# Side-chain edits in a nanobody against a BetR domain protein

The target is a BetR domain protein from Lactobacillales.

Target sequence: MDGRLLKAKIVIKGMKIEEFLTKANEYGKLDRSKYYRVLRGEDEFDRSEILTISKTLDLSDNEMLDIFFKQEVS

Starting nanobody, numbered sequentially along the chain: DVQLVESGGGLVQPGGSLRLSCAASGFTDNGYYMGWFRQAPGKEREFIGTIDWELGLTWYAVSEKGRFTISRDNSKNTLYLQMNSLRPEDTAVYYCARGTGIRSESYVDYWGQGTLVTVSS

Computed backbone of the complex, before any changes:
């Protein structure tokens, strides 16, 4: 998972992290502590969380692949 | 009950090819990942690759890119692993898995029994 690309996408949509988390929880479930654990490399998002994030950020299939499924650099 | 049964393992010469199958039963929806792991003697089980069963998107461990291909046949509820250019280092028990995580075993809900692949001259 590419955490830098994910954070860049949130910024492009004009949101702070807390605004993003609030909006994501309107579409599904995305726990704040889970979000930060994943960004620290201590966990990974499950399928439901990936789909929730993708809907919140209006990601294309290619964007979703690039963020979540490609080999990350961190 | 979800059950996963691997088949297609056996003895193959270096440079050869082999196709593994994983027959799945007891599915109630398509909202999950399916994938392959392997465990060589004396080593930890390692991730090979995964497919999103609903969307058809695939991803692989970097070390296996280009030699192994994952595919599925929805009409048969069957997952496949095509392995080409096999090497002695590919000798392992190969496991079919179903879960919701990209690559972590902690997100695997169901494992198959495994099928042994031996690559030796």
């Amino acid at each position: 998972m590419d955490g830098r690309l994910l954070k860049a996408k949130i910024v492009i949509k004009g949101m702070k992290i807390e605004e993003f988390l609030t909006k994501a929880n309107e579409y599904g479930k995305l726990d704040r502590s889970k979000y930060y654990r994943v960004l620290r490399g201590e966990d990974e998002f499950d399928r439901s969380e990936i789909l929730t994030i993708s809907k919140t950020l209006d990601l294309s299939d290619n964007e979703m692949l690039d963020i979540f499924f490609k080999q990350e650099v961190s | 009950d979800v059950q996963l049964v691997e088949s297609g393992g056996g003895l193959v010469q270096p440079g050869g090819s082999l196709r593994l199958s994983c027959a799945a039963s007891g599915f109630t929806d398509n909202g999950y990942y399916m994938g392959w792991f392997r465990q060589a003697p004396g080593k930890e089980r390692e991730f090979i690759g995964t497919i999103d069963w609903e969307l058809g998107l695939t991803w692989y461990a970097v070390s296996e890119k280009g030699r192994f291909t994952i595919s599925r046949d929805n009409s048969k509820n069957t997952l496949y692993l095509q392995m080409n250019s096999l090497r002695p280092e590919d000798t392992a028990v190969y496991y079919c898995a179903r879960g919701t995580g990209i690559r972590s075993e902690s997100y695997v809900d169901y494992w198959g029994q495994g099928t042994l692949v031996t690559v030796s001259s």

All structures and binding outcomes described here are computed rather than measured.

## Glutamine in place of Leu55

The predicted affinity of the Gln55 design, set against the starting template, comes out far behind. Leu55, in CDR2, only grazes target Arg47 and Leu51, yet with glutamine the nanobody finds no reliable binding position. A nonpolar side chain may matter here, though such light contact hardly explains the loss.

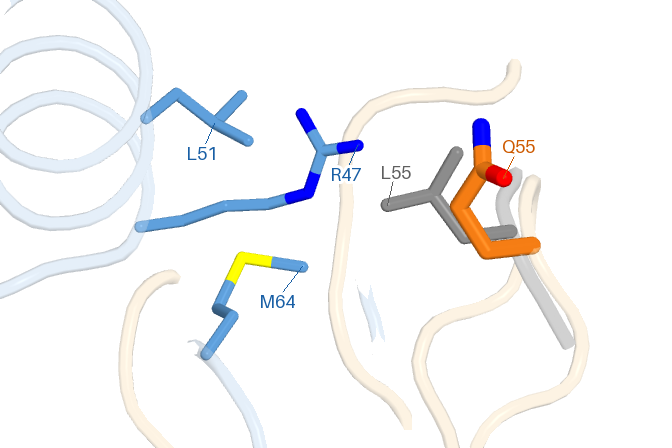
Glutamine (orange) in place of Leu55 (gray), overlaid on the template's pose, with target Arg47, Leu51 and Met64 (blue). The close-ups each come from a single predicted structure, whose polar contacts are dashed; some don't hold up in repeat predictions, and the text doesn't count them.

## Isoleucine in place of Thr100

When isoleucine is introduced in place of Thr100, the modelled complex is much weaker. This CDR3 threonine makes a backbone-to-backbone hydrogen bond with target Arg47, whereas the variant has no dependable pose. Both residues are beta-branched, so the cause may be lost polarity or added bulk near the backbone.

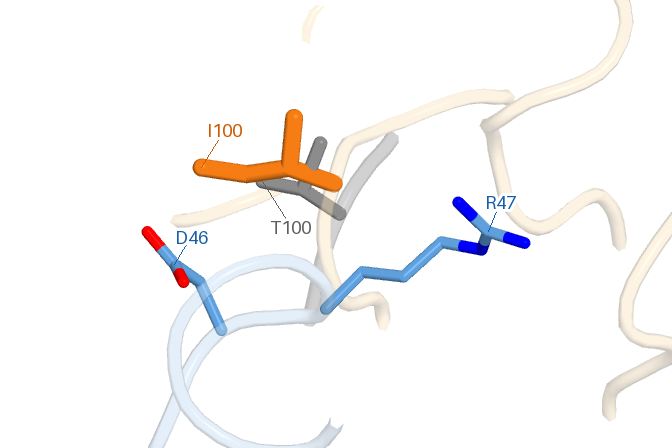
Isoleucine in place of Thr100, overlaid on the template's pose, with target Asp46 and Arg47.

## Proline in place of Leu57

With proline in place of Leu57 in the template, predicted binding is essentially unchanged. The CDR2 leucine rests against target Leu65, and proline reaches Phe69 as well, while binder Ser104 stops packing against target Glu44. This nonpolar patch appears to accept a compact ring without rewarding it, and the edit is not kept.

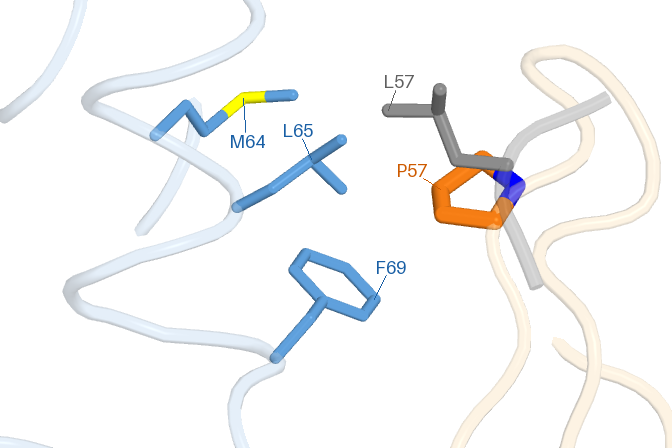
Proline in place of Leu57, with target Met64, Leu65 and Phe69.

## Lysine in place of Gly101

The design with lysine in place of Gly101 comes out about even with the template in computed affinity. The CDR3 glycine only brushes target Glu44. Lysine forms a salt bridge with target Asp43, hydrogen-bonds to the Glu44 backbone and lies along Glu44, Phe45 and Asp46.

However, it also brings positive charge near target Lys34. Binder Tyr107 loses its hydrogen bonds to Lys34 and the Glu44 backbone, and binder Ser104 its packing against Glu44. Gains and losses plausibly cancel, and Gly101 stays.

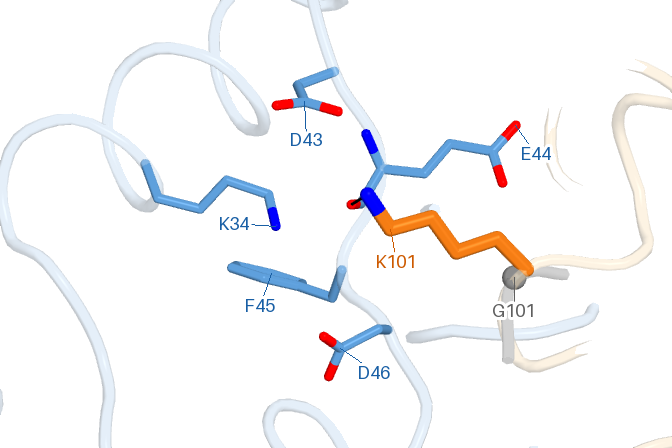
Lysine in place of Gly101, with target Lys34, Asp43, Glu44, Phe45 and Asp46.

## Phenylalanine in place of Leu57

When phenylalanine is introduced in place of Leu57, the predicted complex is tighter. Where leucine meets target Leu65, the aromatic ring spans Met64, Leu65 and Phe69. Covering more of this hydrophobic, helical surface probably outweighs the lost packing between binder Ser104 and target Glu44. This design becomes the template.

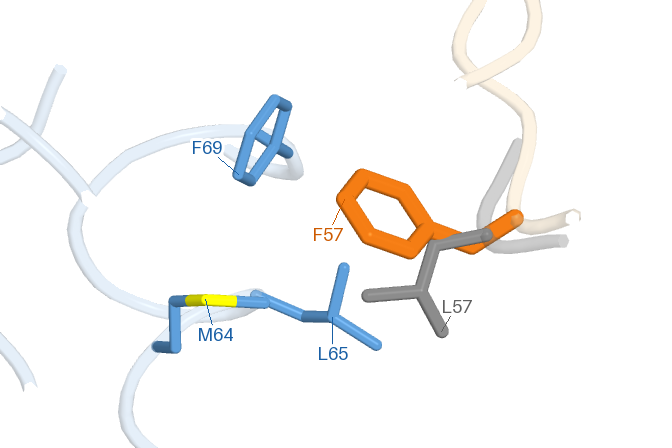
Phenylalanine in place of Leu57, with target Met64, Leu65 and Phe69.

## Leucine in place of Tyr33, tyrosine in place of Arg103

With leucine in place of Tyr33 and tyrosine in place of Arg103, predicted binding is greatly weakened. In the template, Tyr33 of CDR1 lies against target Arg47 and Phe69, and the backbone of Arg103 in CDR3 hydrogen-bonds to target Glu44. The variant cannot be placed with confidence, and the effects of its two edits cannot be separated.

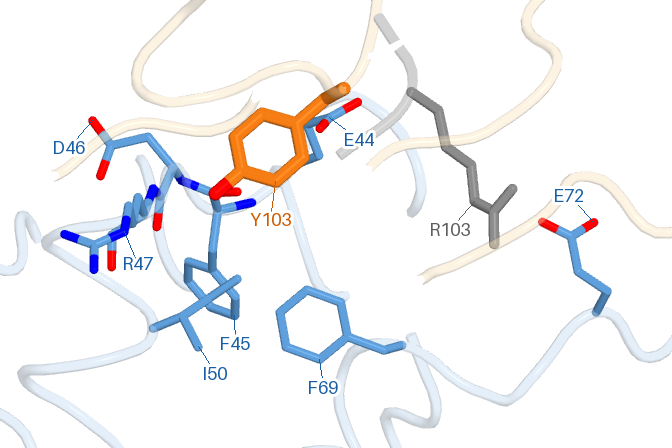
Tyrosine in place of Arg103, overlaid on the template's pose, with target Glu44, Arg47, Phe69 and Glu72 among the residues drawn.

## Tryptophan in place of Asp52

The expected affinity with tryptophan in place of Asp52 is about level with the template's. The CDR2 aspartate forms a salt bridge with target Arg47. Tryptophan instead presses against target Arg47, Ile50, Leu51 and Phe69, while binder Phe57 loses its packing against target Met64. Nonpolar contact seems to compensate for the ion pair, but no more, and Asp52 is retained.

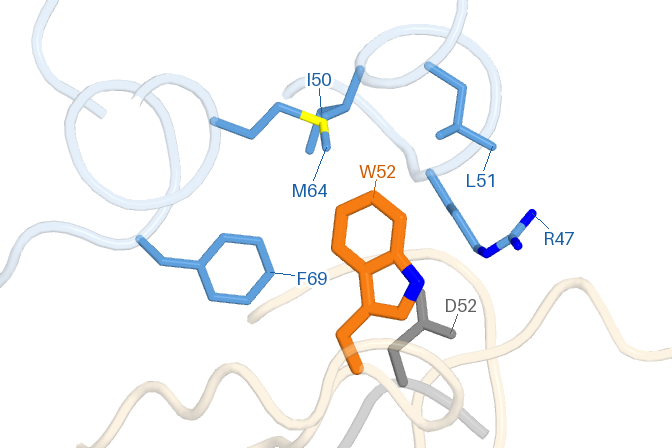
Tryptophan in place of Asp52, with target Arg47, Ile50, Leu51, Met64 and Phe69.

## Glutamate in place of Gly31

When glutamate is introduced in place of Gly31, the modelled complex is about as tight as before. Either residue at this CDR1 position only skims target Arg47, and no salt bridge forms despite the opposite charges. The template is unchanged.

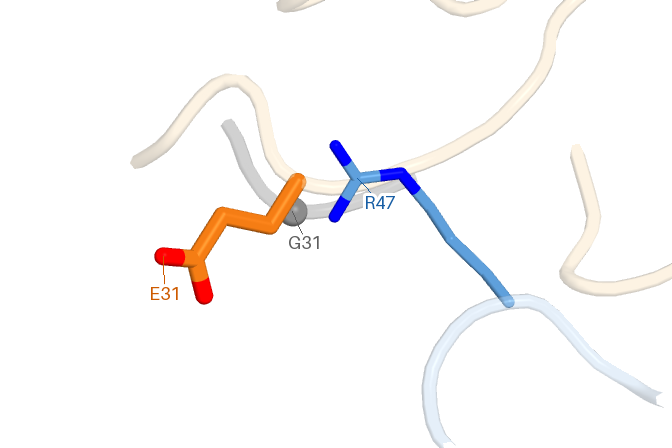
Glutamate in place of Gly31, with target Arg47.

## Leucine in place of Arg103

Introducing leucine in place of Arg103 sharply weakens predicted binding. Arginine hydrogen-bonds to target Glu44 through its backbone, which leucine could also do, yet no credible pose emerges. A positive charge or a long polar side chain may be needed near this acidic target loop.

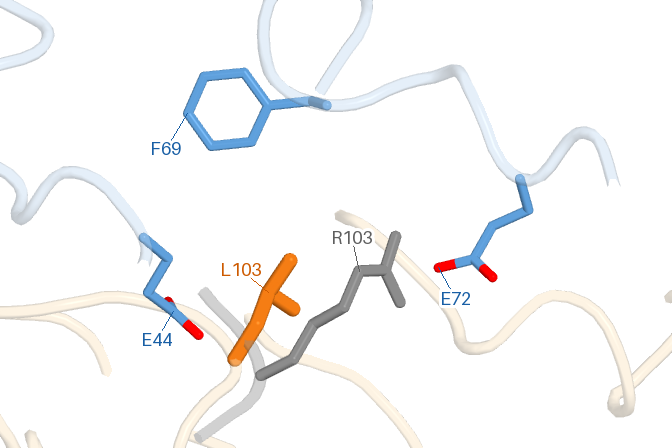
Leucine in place of Arg103, overlaid on the template's pose, with target Glu44, Phe69 and Glu72.

## Asparagine in place of Phe57

The design with asparagine in place of Phe57 falls far behind the template in computed affinity. Phenylalanine covers target Met64, Leu65 and Phe69, while asparagine leaves the nanobody's placement uncertain. A small polar amide is presumably a poor partner for a patch that accepts leucine, proline and phenylalanine.

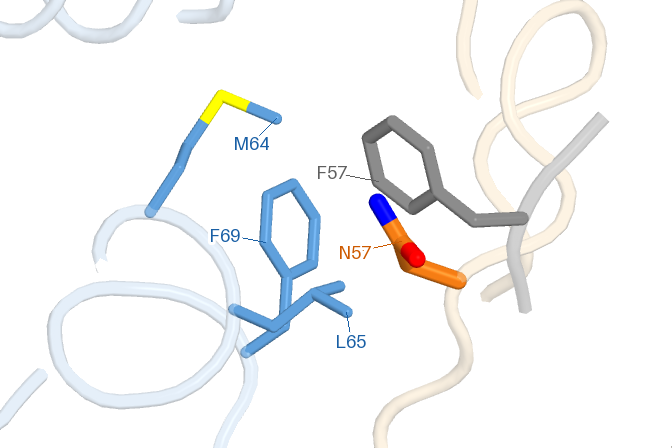
Asparagine in place of Phe57, with target Met64, Leu65 and Phe69.

## Phenylalanine in place of Tyr107

When phenylalanine is introduced in place of Tyr107, the predicted complex is far weaker. The CDR3 tyrosine hydrogen-bonds to target Lys34, Asp43 and the Glu44 backbone, and rests on Glu44 and Asp46. The variant lacks only the hydroxyl group but has no reliable pose, which suggests that this group anchors the nanobody at the charged site.

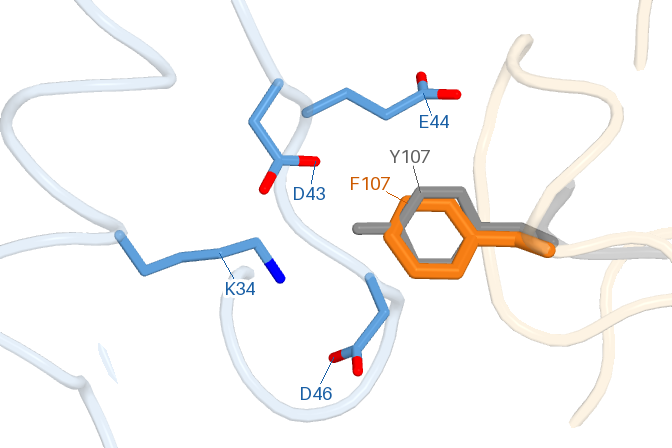
Phenylalanine in place of Tyr107, with target Lys34, Asp43, Glu44 and Asp46.

## Lysine in place of Arg103

With lysine in place of Arg103, predicted binding is improved. Both residues make the same backbone hydrogen bond to target Glu44, so the contacts do not explain the gain. Lysine does preserve the positive charge that leucine removes, consistent with a preference for a cation here. This design becomes the template.

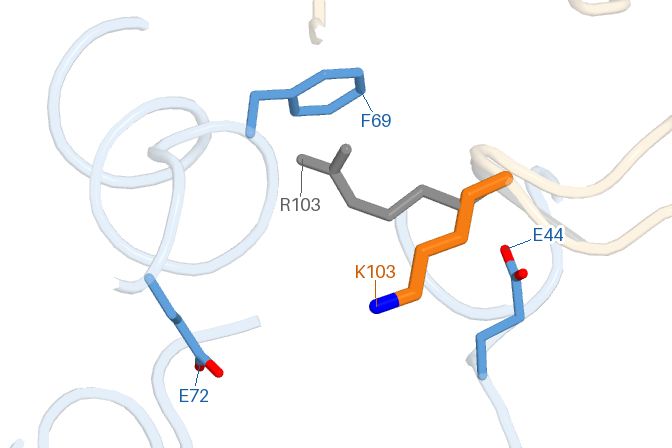
Lysine in place of Arg103, with target Glu44, Phe69 and Glu72.

## Arginine in place of Thr100

Set against the template, the design with arginine in place of Thr100 comes out roughly even in predicted affinity. The backbone hydrogen bond with target Arg47 persists, and binder Trp59 gains contact with target Glu72. Since arginine is tolerated and isoleucine is not, polarity may matter more than overall size. Thr100 stays.

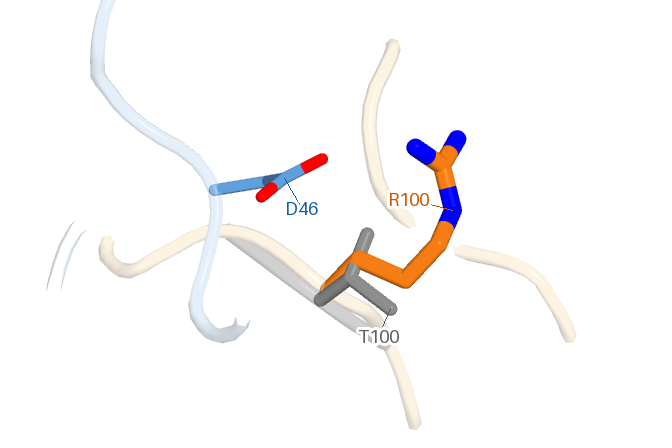
Arginine in place of Thr100, with target Asp46.

## Leucine in place of Thr58, serine in place of Trp59

With leucine in place of Thr58 and serine in place of Trp59, the modelled complex is much tighter. Position 58 of CDR2 has only marginal contact with target Phe69, before and after. Trp59 lies against target Phe69 and Gln71, whereas serine keeps the Phe69 packing and hydrogen-bonds to its backbone and to Gln71. Binder Val62, in the framework, also gains contact with Gln71.

A small hydroxyl side chain may satisfy polar groups that the bulky indole only covers, although neither edit is tested alone. Both pass into the template.

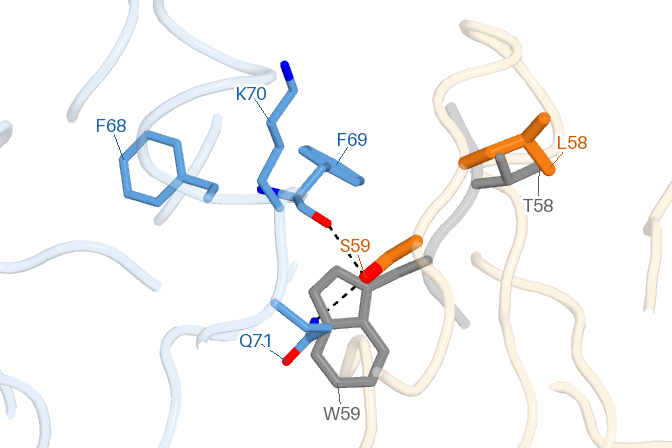
Leucine in place of Thr58 and serine in place of Trp59, with target Phe68, Phe69, Lys70 and Gln71.

## Lysine in place of Ile102

When lysine enters the template in place of Ile102, computed binding is severely weakened. The CDR3 isoleucine sits against target Phe69 while its backbone hydrogen-bonds to target Glu44. Lysine yields no trustworthy pose, possibly because burying a charge against the aromatic surface is costly.

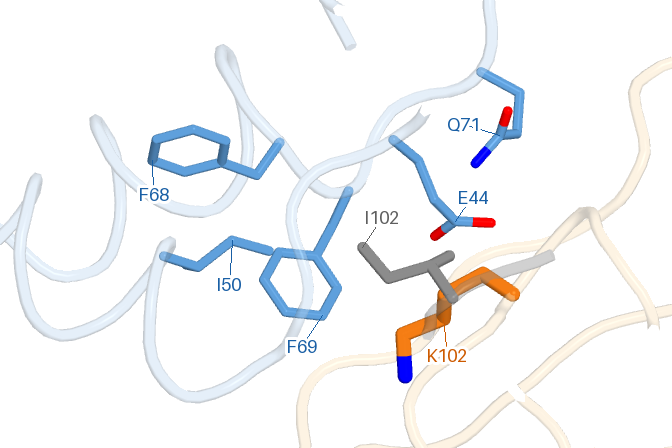
Lysine in place of Ile102, overlaid on the template's pose, with target Glu44, Ile50, Phe68, Phe69 and Gln71.

## Aspartate in place of Tyr33, isoleucine in place of Phe57

With aspartate in place of Tyr33 and isoleucine in place of Phe57, predicted affinity comes out far behind the template's. Tyr33 contacts target Arg47 and Phe69, and Phe57 now spans target Asp61, Met64, Leu65 and Phe69. Without these rings the binding position is unresolved, and either edit or both could be responsible.

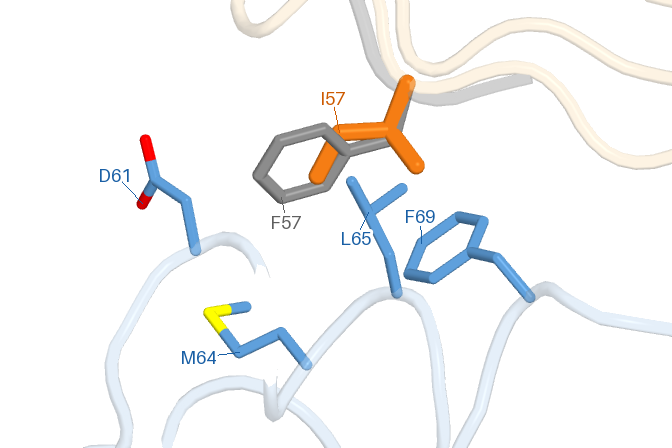
Isoleucine in place of Phe57, overlaid on the template's pose, with target Asp61, Met64, Leu65 and Phe69.

## Methionine in place of Ser59, aspartate in place of Lys103

When methionine is introduced in place of Ser59 and aspartate in place of Lys103, the predicted complex is much weaker, with no well-defined pose. Methionine lacks the hydroxyl that suits serine to hydrogen bonding with target Phe69 and Gln71. Aspartate reverses the charge where the lysine backbone bonds to acidic target Glu44. Either change could account for the loss.

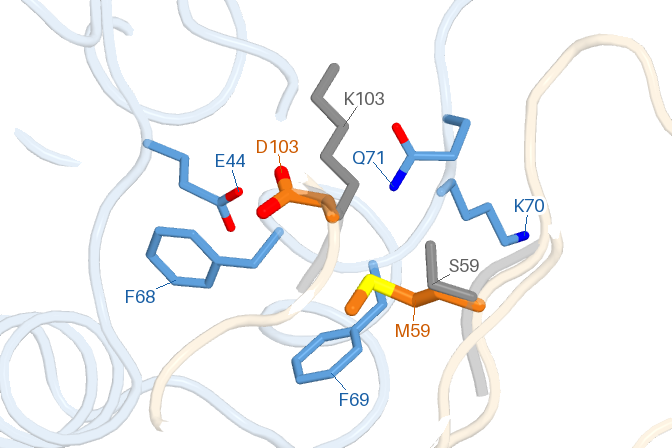
Methionine in place of Ser59 and aspartate in place of Lys103, overlaid on the template's pose, with target Glu44, Phe68, Phe69, Lys70 and Gln71.

## Valine in place of Gly31

Introducing valine in place of Gly31 greatly weakens predicted binding. Glycine lightly touches target Arg47, but valine holds no consistent contact, the nanobody shifts, and binder Ser59 loses its hydrogen bond to target Gln71. Because glutamate is tolerated here, valine's branching or hydrophobicity is a likelier cause than the loss of glycine itself.

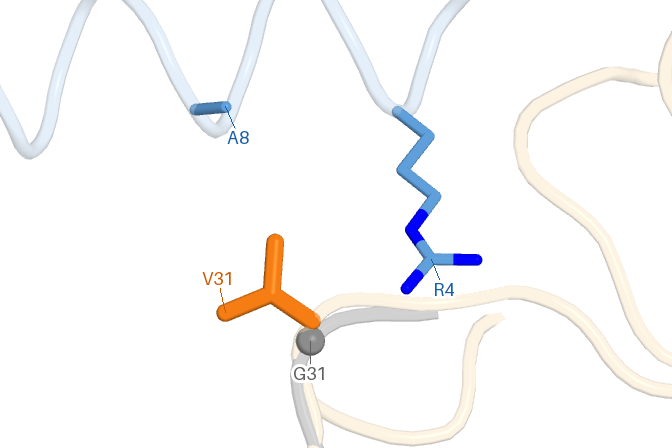
Valine in place of Gly31, with the template overlaid on the new pose and target Arg4 and Ala8 drawn.

## The final design

The best design carries phenylalanine in place of Leu57, leucine in place of Thr58, serine in place of Trp59 and lysine in place of Arg103. Its interface is modelled with confidence, and it is predicted to bind far better than the starting nanobody.

Final sequence: DVQLVESGGGLVQPGGSLRLSCAASGFTDNGYYMGWFRQAPGKEREFIGTIDWELGFLSYAVSEKGRFTISRDNSKNTLYLQMNSLRPEDTAVYYCARGTGIKSESYVDYWGQGTLVTVSS

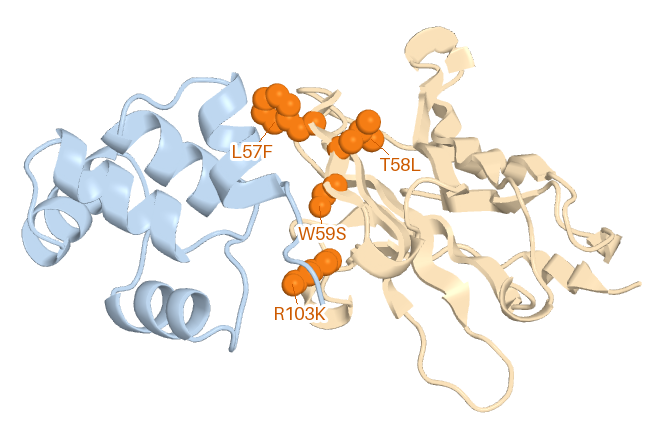
The final complex, with the target in pale blue, the binder in pale orange and the side chains that differ from the start as orange spheres.

## What this target wants from a binder

Along the target's Met64, Leu65 and Phe69, the predictions favor nonpolar cover, with phenylalanine the best residue tried at binder position 57 and isoleucine preferred to lysine at 102. Nearby, they favor the pairing of Leu58 with a small, hydrogen-bonding Ser59, which engages target Gln71 alongside binder Val62.

Target Arg47 is held by the binder's Tyr33 ring, acidic Asp52 and Glu54, and the Thr100 backbone. Tryptophan serves about as well at 52, as does arginine at 100, while Tyr33 is never edited alone. At the target's acidic loop around Glu44, the predictions favor a binder that keeps the Tyr107 hydroxyl, the backbone hydrogen bonds from positions 102 to 104, and a positive residue at 103, preferably lysine.

The predictions argue against polar amides at binder positions 55 and 57, and against valine at 31, isoleucine at 100 and leucine at 103. They also give little reason to add contacts that displace existing ones, as lysine does at 101.